# Designing a minibinder against an archaeal capsular biosynthesis protein

A tryptophan sits midway along a helix of this archaeal capsular biosynthesis protein, with methionine and leucine nearby and arginines toward either end. That helix and its neighboring loops form the site for a 70-residue minibinder. All structures and binding effects described here are computed, not measured.

Target sequence: MNKKRIIIDFDGTICGFDFPQCGPPELGVRKALLELSEMGFEIIIHSCRTGTYWKGQENLPNRRDHLWTIMELMLRHDLYYDSIMMDKNMDKPIADFYIDDRGVNYRGNWPDVVNEIRERK

Starting binder: SLLERFLKTIRQLLELAEEEGGEAGLPEATLASMADFIRDQGIDKAAVEEVVKDDKTKAAQQIKEVLRRL

Computed backbone of the complex, before any changes:
């Protein structure tokens, strides 16, 4: 059985943006993750923290430290997820929905997209 | 359960360490945070030891040392 998938960002989406630290969990995120899981979605966290950039960088923390950072916040606050994506390349992962604080919703109206970005910049 | 989710987390960390050659470790700050989590949340140390005991990565050795000091 192929579950439908949601890919969701971490910093600025599940928790407040305070990189390299974490902001607090976003208001209502615990209930939302649980509800999405109960709808039958596979919830996959996809964050820059676990991207290939950190694999080749001399900076600390590395990908393992970022992975723990995500997991610790999720566990501490009882936030449900199924897995955390560890990037192997720059392919866009396939999902039924993408949740990201930097996302712009496209509903068939390009002027709306431009206006939203203009307002948010 | 919290224990089962924590053990899944540790397995995922170990898999990543192996994929990256087994030589990469965790910084002291991460190990301290992990130790605090285990202590504060009452994670069963024996269960964690079972997950890491045969893993030869540096990360696994560091986690074993964390467990030993708790």
């Amino acid at each position: 059985m192929n579950k439908k998938r949601i890919i969701i960002d971490f910093d600025g989406t599940i928790c407040g943006f305070d990189f390299p630290q974490c902001g607090p969990p976003e208001l209502g995120v615990r209930k939302a993750l649980l509800e999405l899981s109960e709808m039958g979605f596979e919830i996959i966290i996809h964050s820059c923290r676990t991207g290939t950039y950190w694999k080749g960088q001399e900076n600390l923390p590395n990908r393992r430290d970022h992975l723990w950072t995500i997991m610790e916040l999720m566990l501490r606050h009882d936030l449900y997820y199924d897995s955390i994506m560890m990037d192997k390349n720059m392919d866009k992962p396939i999902a039924d929905f993408y949740i990201d604080d930097r996302g712009v919703n496209y509903r068939g109206n390009w002027p709306d997209v431009v206006n939203e970005i203009r307002e948010r910049k | 359960s919290l224990l089962e989710r924590f053990l899944k987390t540790i397995r995922q960390l170990l898999e990543l360490a192996e994929e990256e050659g087994g030589e990469a470790g965790l910084p002291e700050a991460t190990l301290a945070s992990m130790a605090d989590f285990i202590r504060d949340q009452g994670i069963d140390k024996a269960a964690v030891e079972e997950v890491v005991k045969d893993d030869k990565t540096k990360a696994a050795q560091q986690i074993k040392e964390v467990l030993r000091r708790l």

The binder meets the site with its first two helices and the loop between them. Below, residues numbered 55 or higher belong to the target, and lower numbers to the binder. Each variant is built on, and compared with, the current lead, initially the starting binder.

## 1. What does Leu16Ala do?

Leu16, on the binder's first helix, lies against the target's Arg63, Arg64, Leu67 and Met86. The variant scores level with the starting binder, which remains the lead. Alanine reaches only Arg64, but Phe6, Thr9 and Pro27 gain contacts that may offset the loss.

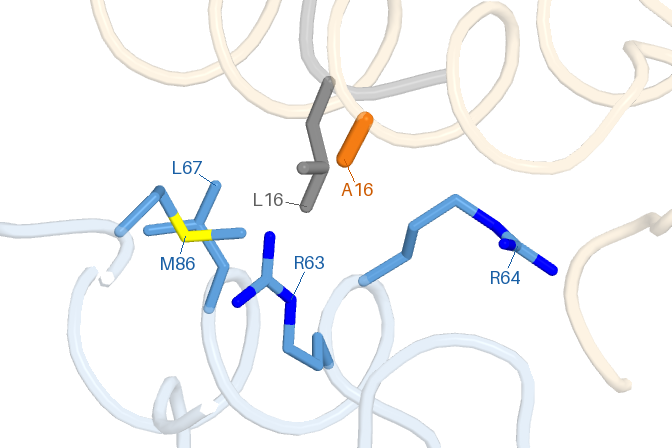
Leu16Ala, with the old side chain gray, the new one orange, and target residues Arg63, Arg64, Leu67 and Met86 blue. Dashes in these pictures mark polar contacts in a single prediction; the description keeps to bonds found in a majority of the models.

## 2. How do Arg5Val, Leu16Met and Ala17Asp fare together?

On the first helix, Arg5 touches Leu75, forms a salt bridge with Asp78 and hydrogen-bonds to the Leu79 backbone. Leu16 fills the patch just described, and Ala17 grazes Arg64. Together the substitutions are expected neither to help nor to hurt, so none is kept. Val5 trades polar bonds for nonpolar contact with Leu75 and Tyr81, Met16 retains most of leucine's neighbors, and Asp17 finds no steady partner.

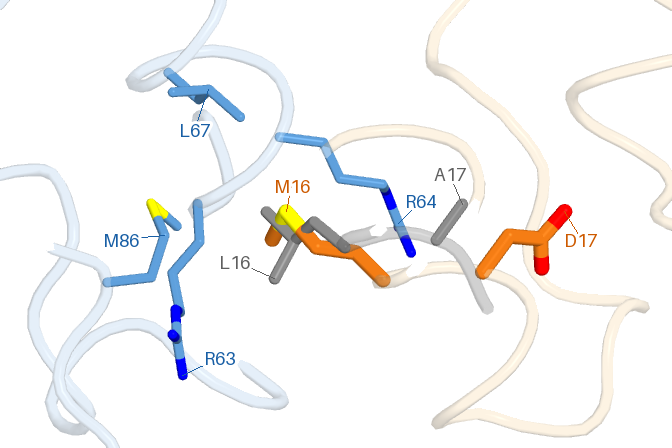
Leu16Met and Ala17Asp beside the target's Arg63, Arg64, Leu67 and Met86.

## 3. What follows from Leu13Ile and Glu20Leu?

Leu13 rests on Arg64 and Leu67, while Glu20, late in the first helix, forms salt bridges with Arg63 and Arg64. The score is about the same, and the lead stands. Ile13 keeps both neighbors, but Leu20 only brushes Arg64. The salt bridges seem dispensable here, perhaps because water competes for exposed charges.

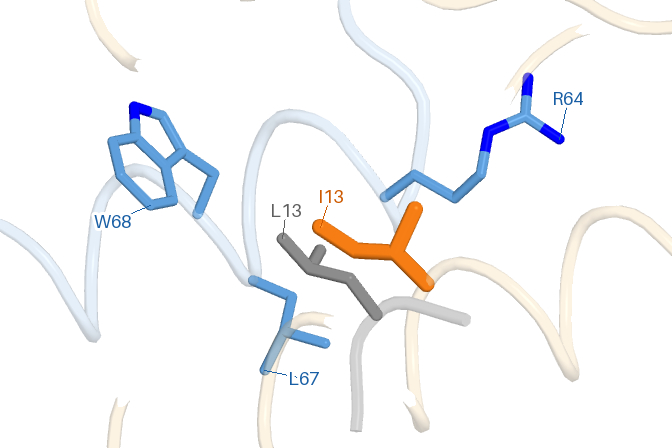
Leu13Ile near the target's Arg64, Leu67 and Trp68.

## 4. What happens with Glu20Asp, Ala24Gln and Gly25Asp?

Glu20 bridges the two arginines. In the binder's loop, Ala24 skims Arg64, and Gly25 skims Asn62 and Arg64. Predicted stability hardly changes, and the variant is set aside. The shorter Asp20 pairs with Arg64 alone, while Gln24 and the Asp25 backbone hydrogen-bond to it. Arg5 loses its polar bonds, possibly cancelling any gain.

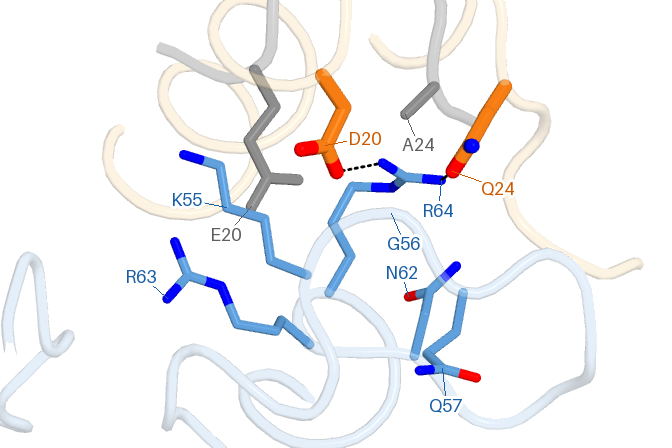
Glu20Asp and Ala24Gln with the target's Lys55, Gln57, Asn62, Arg63 and Arg64.

## 5. What comes of Phe6Trp, Glu20Asp and Ala24Ser?

Phe6, on the first helix, sits against Trp68 and Leu75; Glu20 and Ala24 are as before. The variant is inferior by the score and is dropped. It has no reliable modelled placement. Since Asp20 was tolerated earlier, the bulkier ring at position 6 is a reasonable suspect, though it is not tested alone.

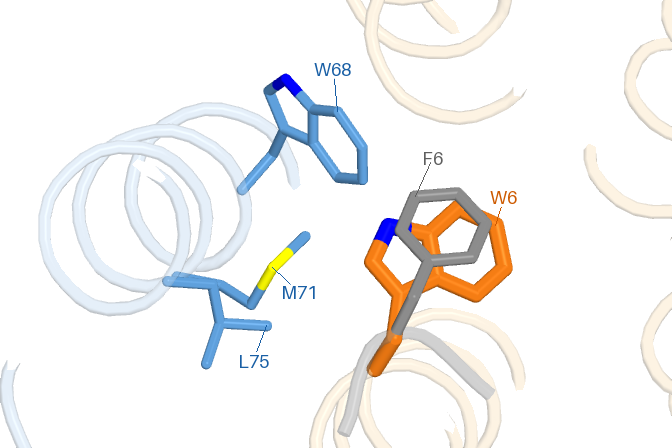
Phe6Trp beside the target's Trp68, Met71 and Leu75.

## 6. What is the effect of Arg5Trp with Leu26Arg?

Arg5 engages Leu75, Asp78 and Leu79, and the loop's Leu26 leans on Arg64. The pair is predicted to destabilize the complex and is discarded. How it docks is uncertain. Tryptophan may be too broad for position 5, or Arg26 may be repelled by the like charge of Arg64.

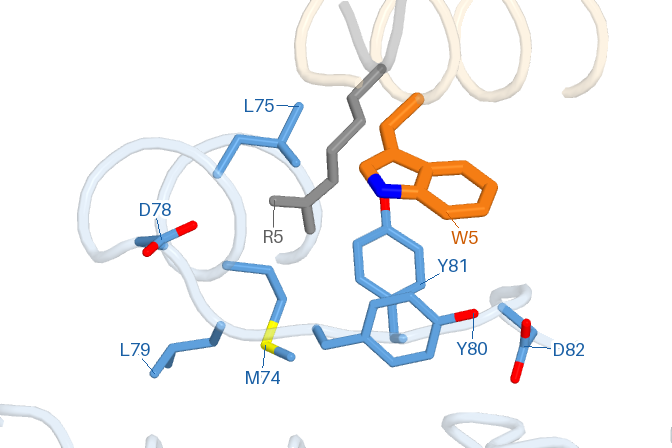
Arg5Trp among the target's Leu75, Asp78, Leu79 and Tyr81.

## 7. Where do Phe6Lys and Thr9Tyr take the design?

Phe6 contacts Trp68 and Leu75, and Thr9, a helical turn away, contacts Trp68 and Met71. This variant scores far below the lead and is abandoned. No dependable binding arrangement emerges. Lysine brings charge to a nonpolar patch and tyrosine may crowd it, so either could be responsible.

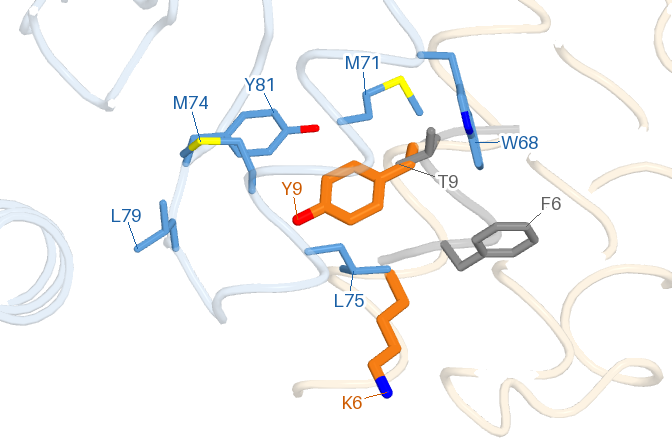
Thr9Tyr and Phe6Lys near the target's Trp68, Met71 and Leu75.

## 8. What does Arg5Lys change?

Arg5 still spans Leu75, Asp78 and the Leu79 backbone. Lysine is expected to help, and this variant becomes the current lead. Lys5 lies along Leu75 and Tyr81 and hydrogen-bonds to the Tyr81 backbone. On the second helix, Ser33 gains a hydrogen bond to Glu72 and Asp40 a salt bridge to Arg76. The slimmer side chain may ease the fit, although both gains also appeared in variant 2 without benefit.

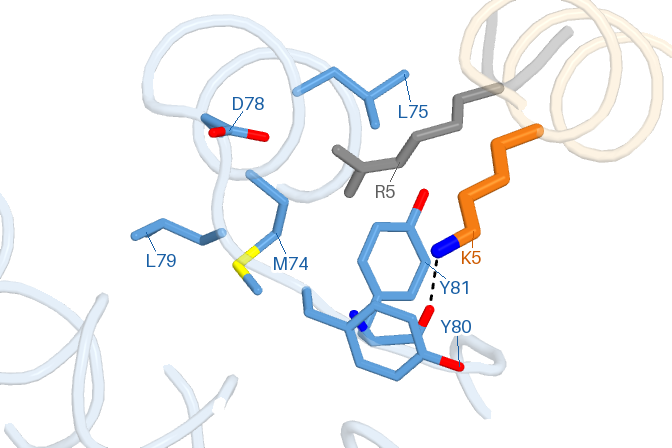
Arg5Lys with the target's Leu75, Asp78, Leu79 and Tyr81.

## 9. How does the binder take Lys5Phe, Lys8Leu and Glu19Ile?

Along the first helix, Lys5 holds Leu75 and Tyr81, Lys8 grazes Asp82 and Ser83, and Glu19 grazes Arg63 and Lys88. The combination is expected to hurt and goes no further. Its position on the target is unresolved. Three charged residues become greasy ones, which may suit the polar rim of the site poorly.

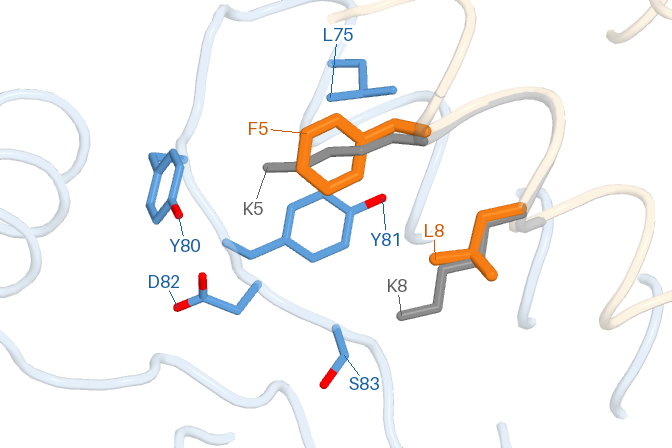
Lys5Phe and Lys8Leu near the target's Leu75, Tyr81, Asp82 and Ser83.

## 10. What results from Leu16Trp and Met34Tyr?

In the current lead, Leu16 touches Arg64 and Met86, and Met34, on the second helix, touches Trp68. The pair is predicted to destabilize the complex greatly and is rejected. The model cannot place it with confidence. Alanine and methionine were tolerated at 16, so excess bulk at one or both positions is a plausible cause.

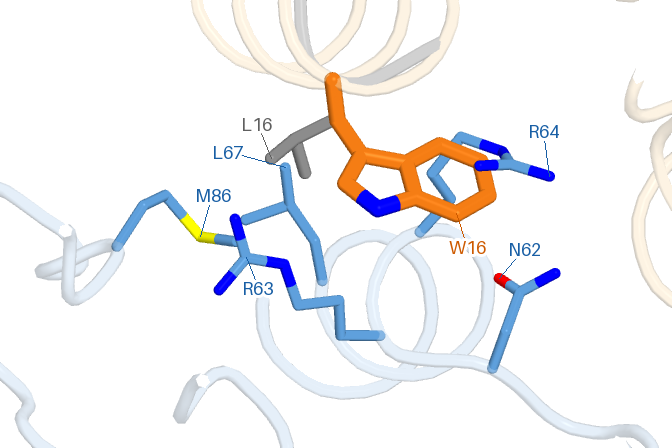
Leu16Trp, with the variant laid onto the earlier design's pose, beside the target's Arg63, Arg64, Leu67 and Met86.

## 11. What does Ala24Pro do in the loop?

Ala24 has only a glancing contact with Arg64. The proline variant is superior by the score and takes over as lead. Pro24 is just as distant, but the binder shifts: Leu2 and Phe6 gain contact with Leu75, and Lys5 leaves Leu75 and Tyr81 to pair with Asp78. Proline restricts the backbone, so it may act through loop shape.

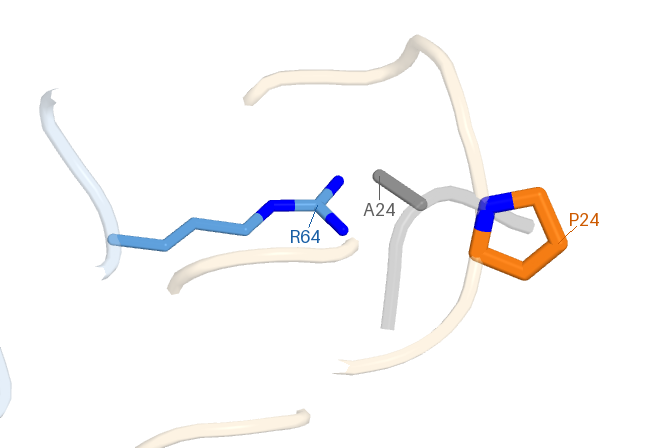
Ala24Pro near the target's Arg64, with the old binder laid onto the new pose.

## 12. How do Lys5Arg, Thr9Ala and Pro27Ser work out?

Lys5 now pairs with Asp78, Thr9 meets Met71 and Leu75, and the loop's Pro27 rests on Arg64 and Asp65. The variant scores above the lead, and all three substitutions carry forward. Arg5 keeps the salt bridge and adds Leu75 and the Leu79 backbone, while Ala9 retains Met71. Ser27 hydrogen-bonds to Asp65 through both side chain and backbone, which proline cannot do. That is an appealing explanation, but the three effects cannot be separated.

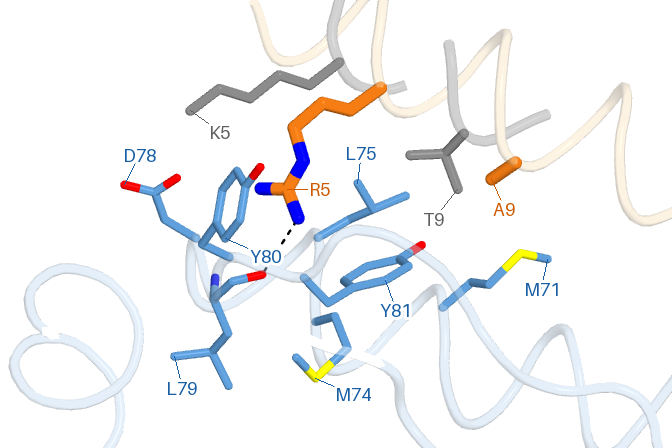
Lys5Arg and Thr9Ala with the target's Met71, Leu75, Asp78 and Leu79.

## 13. What difference does Ala17Tyr make?

Ala17, on the first helix, scarcely reaches Arg64. Tyrosine is expected to hurt, so alanine stays. Tyr17 is equally marginal to the interface, and the contacts do not explain the result.

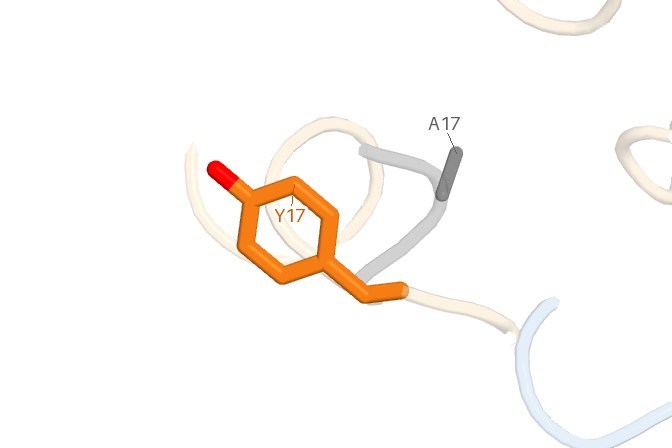
Ala17Tyr, with the old binder laid onto the new pose and no target residue close enough to draw.

## 14. What happens with Pro24Gly and Gln41Lys?

Pro24 by now lies against Arg64 and bonds to it through the backbone, whereas Gln41, on the second helix, has no steady partner. The pair is predicted to stabilize the complex and becomes the current lead. Gly24 largely lets go of Arg64, but the Gly25 backbone picks it up. Lys41 lies against Arg76, which gains a salt bridge from Asp40. The benefit could come from the readjusted loop, the contacts with Arg76, or both.

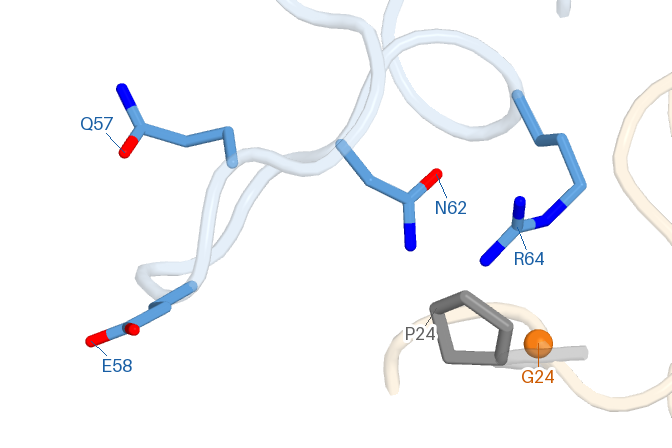
Pro24Gly near the target's Gln57, Glu58, Asn62 and Arg64.

## 15. What do Ala9Met and Glu20Gln bring?

Ala9 touches Met71, and Glu20 bridges Arg63 and Arg64. The variant scores below the lead and is not retained. Met9 reaches Trp68, Met71 and Leu75, neutral Gln20 keeps only a hydrogen bond to Arg64, and Lys41 leaves Arg76. Since losing the charge at 20 was tolerated in variant 3, crowding at 9 may contribute despite the added contacts.

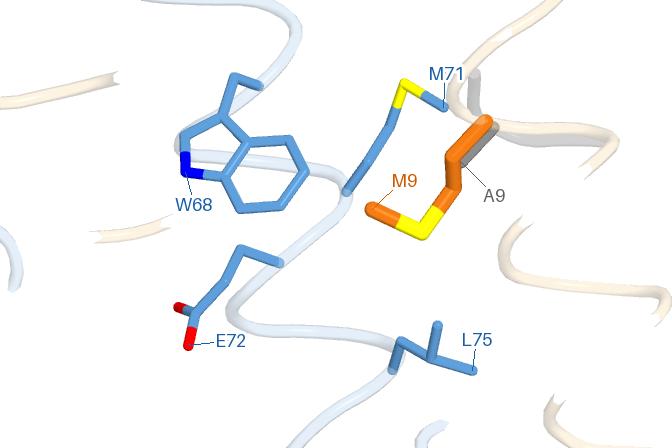
Ala9Met beside the target's Trp68, Met71, Glu72 and Leu75.

## 16. How do Leu13Val, Glu20Tyr and Leu26Phe compare?

All three original residues contact Arg64; Leu13 also meets Leu67, and Glu20 pairs with Arg63. By the score the variant is far inferior, and it is dropped. Val13 adds Met71, Phe26 stays on Arg64, and Tyr20 gives up the salt bridges for Lys55 and Met86. Lost charge alone seems insufficient, given variant 3, so the new rings or the shorter valine may fit poorly.

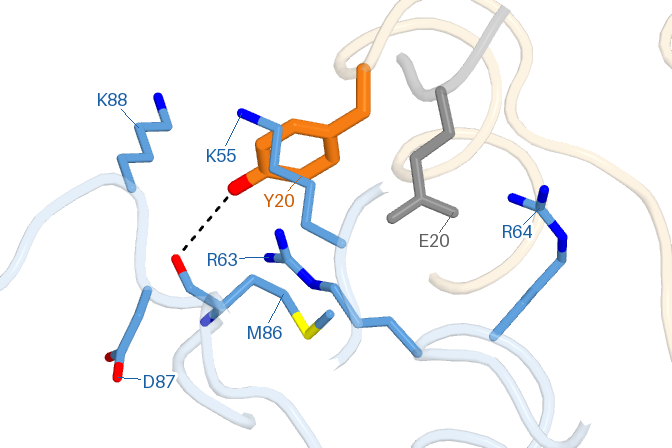
Glu20Tyr among the target's Lys55, Arg63, Arg64, Met86 and Lys88.

## 17. What does Met34Leu do?

Met34 lies against Trp68. Leucine leaves predicted stability essentially unchanged, and methionine is retained. Leu34 makes the same contact, suggesting that either medium-sized nonpolar side chain can cover the ring.

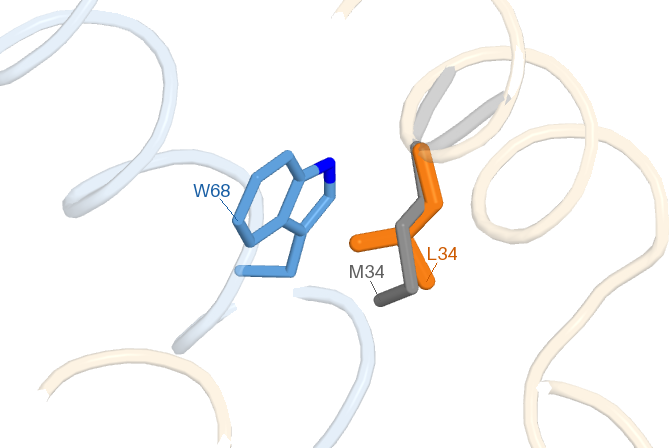
Met34Leu beside the target's Trp68.

## 18. What follows from Asp40Arg?

Asp40, on the second helix, forms a salt bridge with Arg76. The charge reversal scores about even with the lead and is not adopted. Arg40 has no steady partner, Lys41 loses Arg76, and Phe37 loses Trp68. These contacts apparently add little in this design.

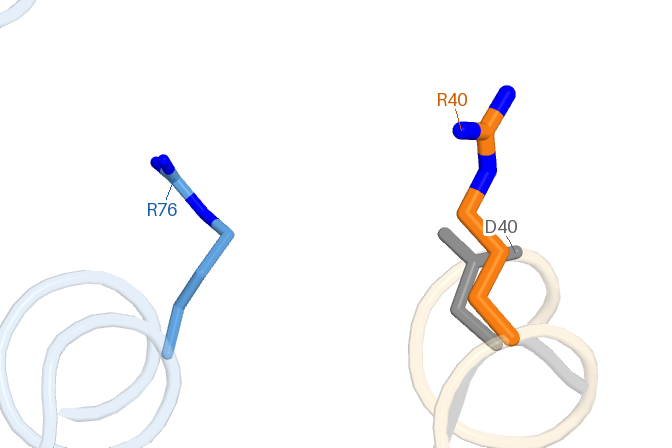
Asp40Arg near the target's Arg76.

## 19. What is the effect of Glu19Asp with Ser33Ala?

Glu19 now pairs with Lys88, and Ser33 hydrogen-bonds to Trp68. The substitutions are expected to make little difference, and the lead is unchanged. Neither new residue holds a steady contact, while Ile10 gains one with Trp68. Both polar bonds seem optional.

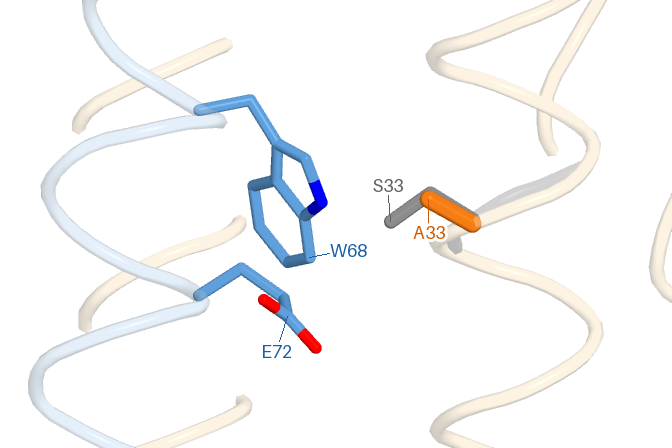
Ser33Ala near the target's Trp68 and Glu72.

## What this target wants from a binder

Variant 14 is the best design overall. It scores far above the starting binder and has a confidently predicted interface. It carries Thr9Ala, Ala24Gly, Pro27Ser and Gln41Lys, with position 5 back to arginine.

Final binder: SLLERFLKAIRQLLELAEEEGGEGGLSEATLASMADFIRDKGIDKAAVEEVVKDDKTKAAQQIKEVLRRL

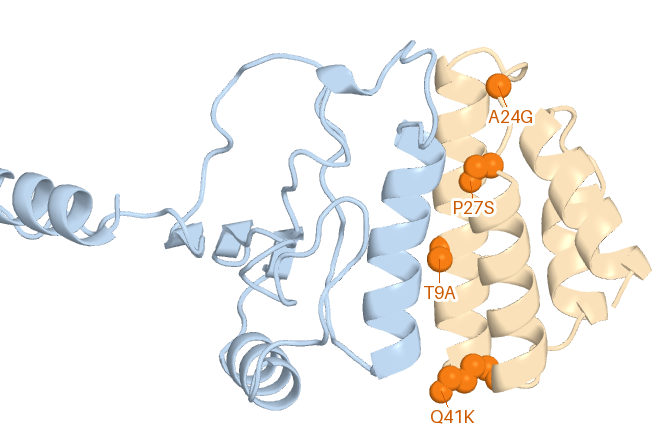
The final complex, with the target pale blue, the binder pale orange, and side chains that differ from the start as orange spheres.

The predictions favor nonpolar cover along the target helix. The binder's Phe6, Thr30, Met34 and Phe37 surround Trp68, Ala9 and Gln12 meet Met71, and Leu13 and Leu16 lie across Leu67 and the Arg64 side chain. Position 9 appears to suit a small residue, while 13, 16 and 34 accept similarly sized nonpolar replacements.

At the edges, the favored designs have a long, positive side chain at 5, near Leu75 and Asp78. The loop does well with proline or glycine at 24, and the final design offers backbone bonds from Gly25 to Asn62 and Arg64, and hydroxyls at 27 and 30 to Asp65. Glu20 complements the arginines, though its charge appears optional, as do the polar bonds from 19, 33 and 40.

The predictions argue against added bulk: every variant introducing an aromatic ring or enlarging one scores below its lead. Charge at 6 and 26 is also suspect. Most of these substitutions came in combinations, so the overall pattern is firmer than the verdict on any one position.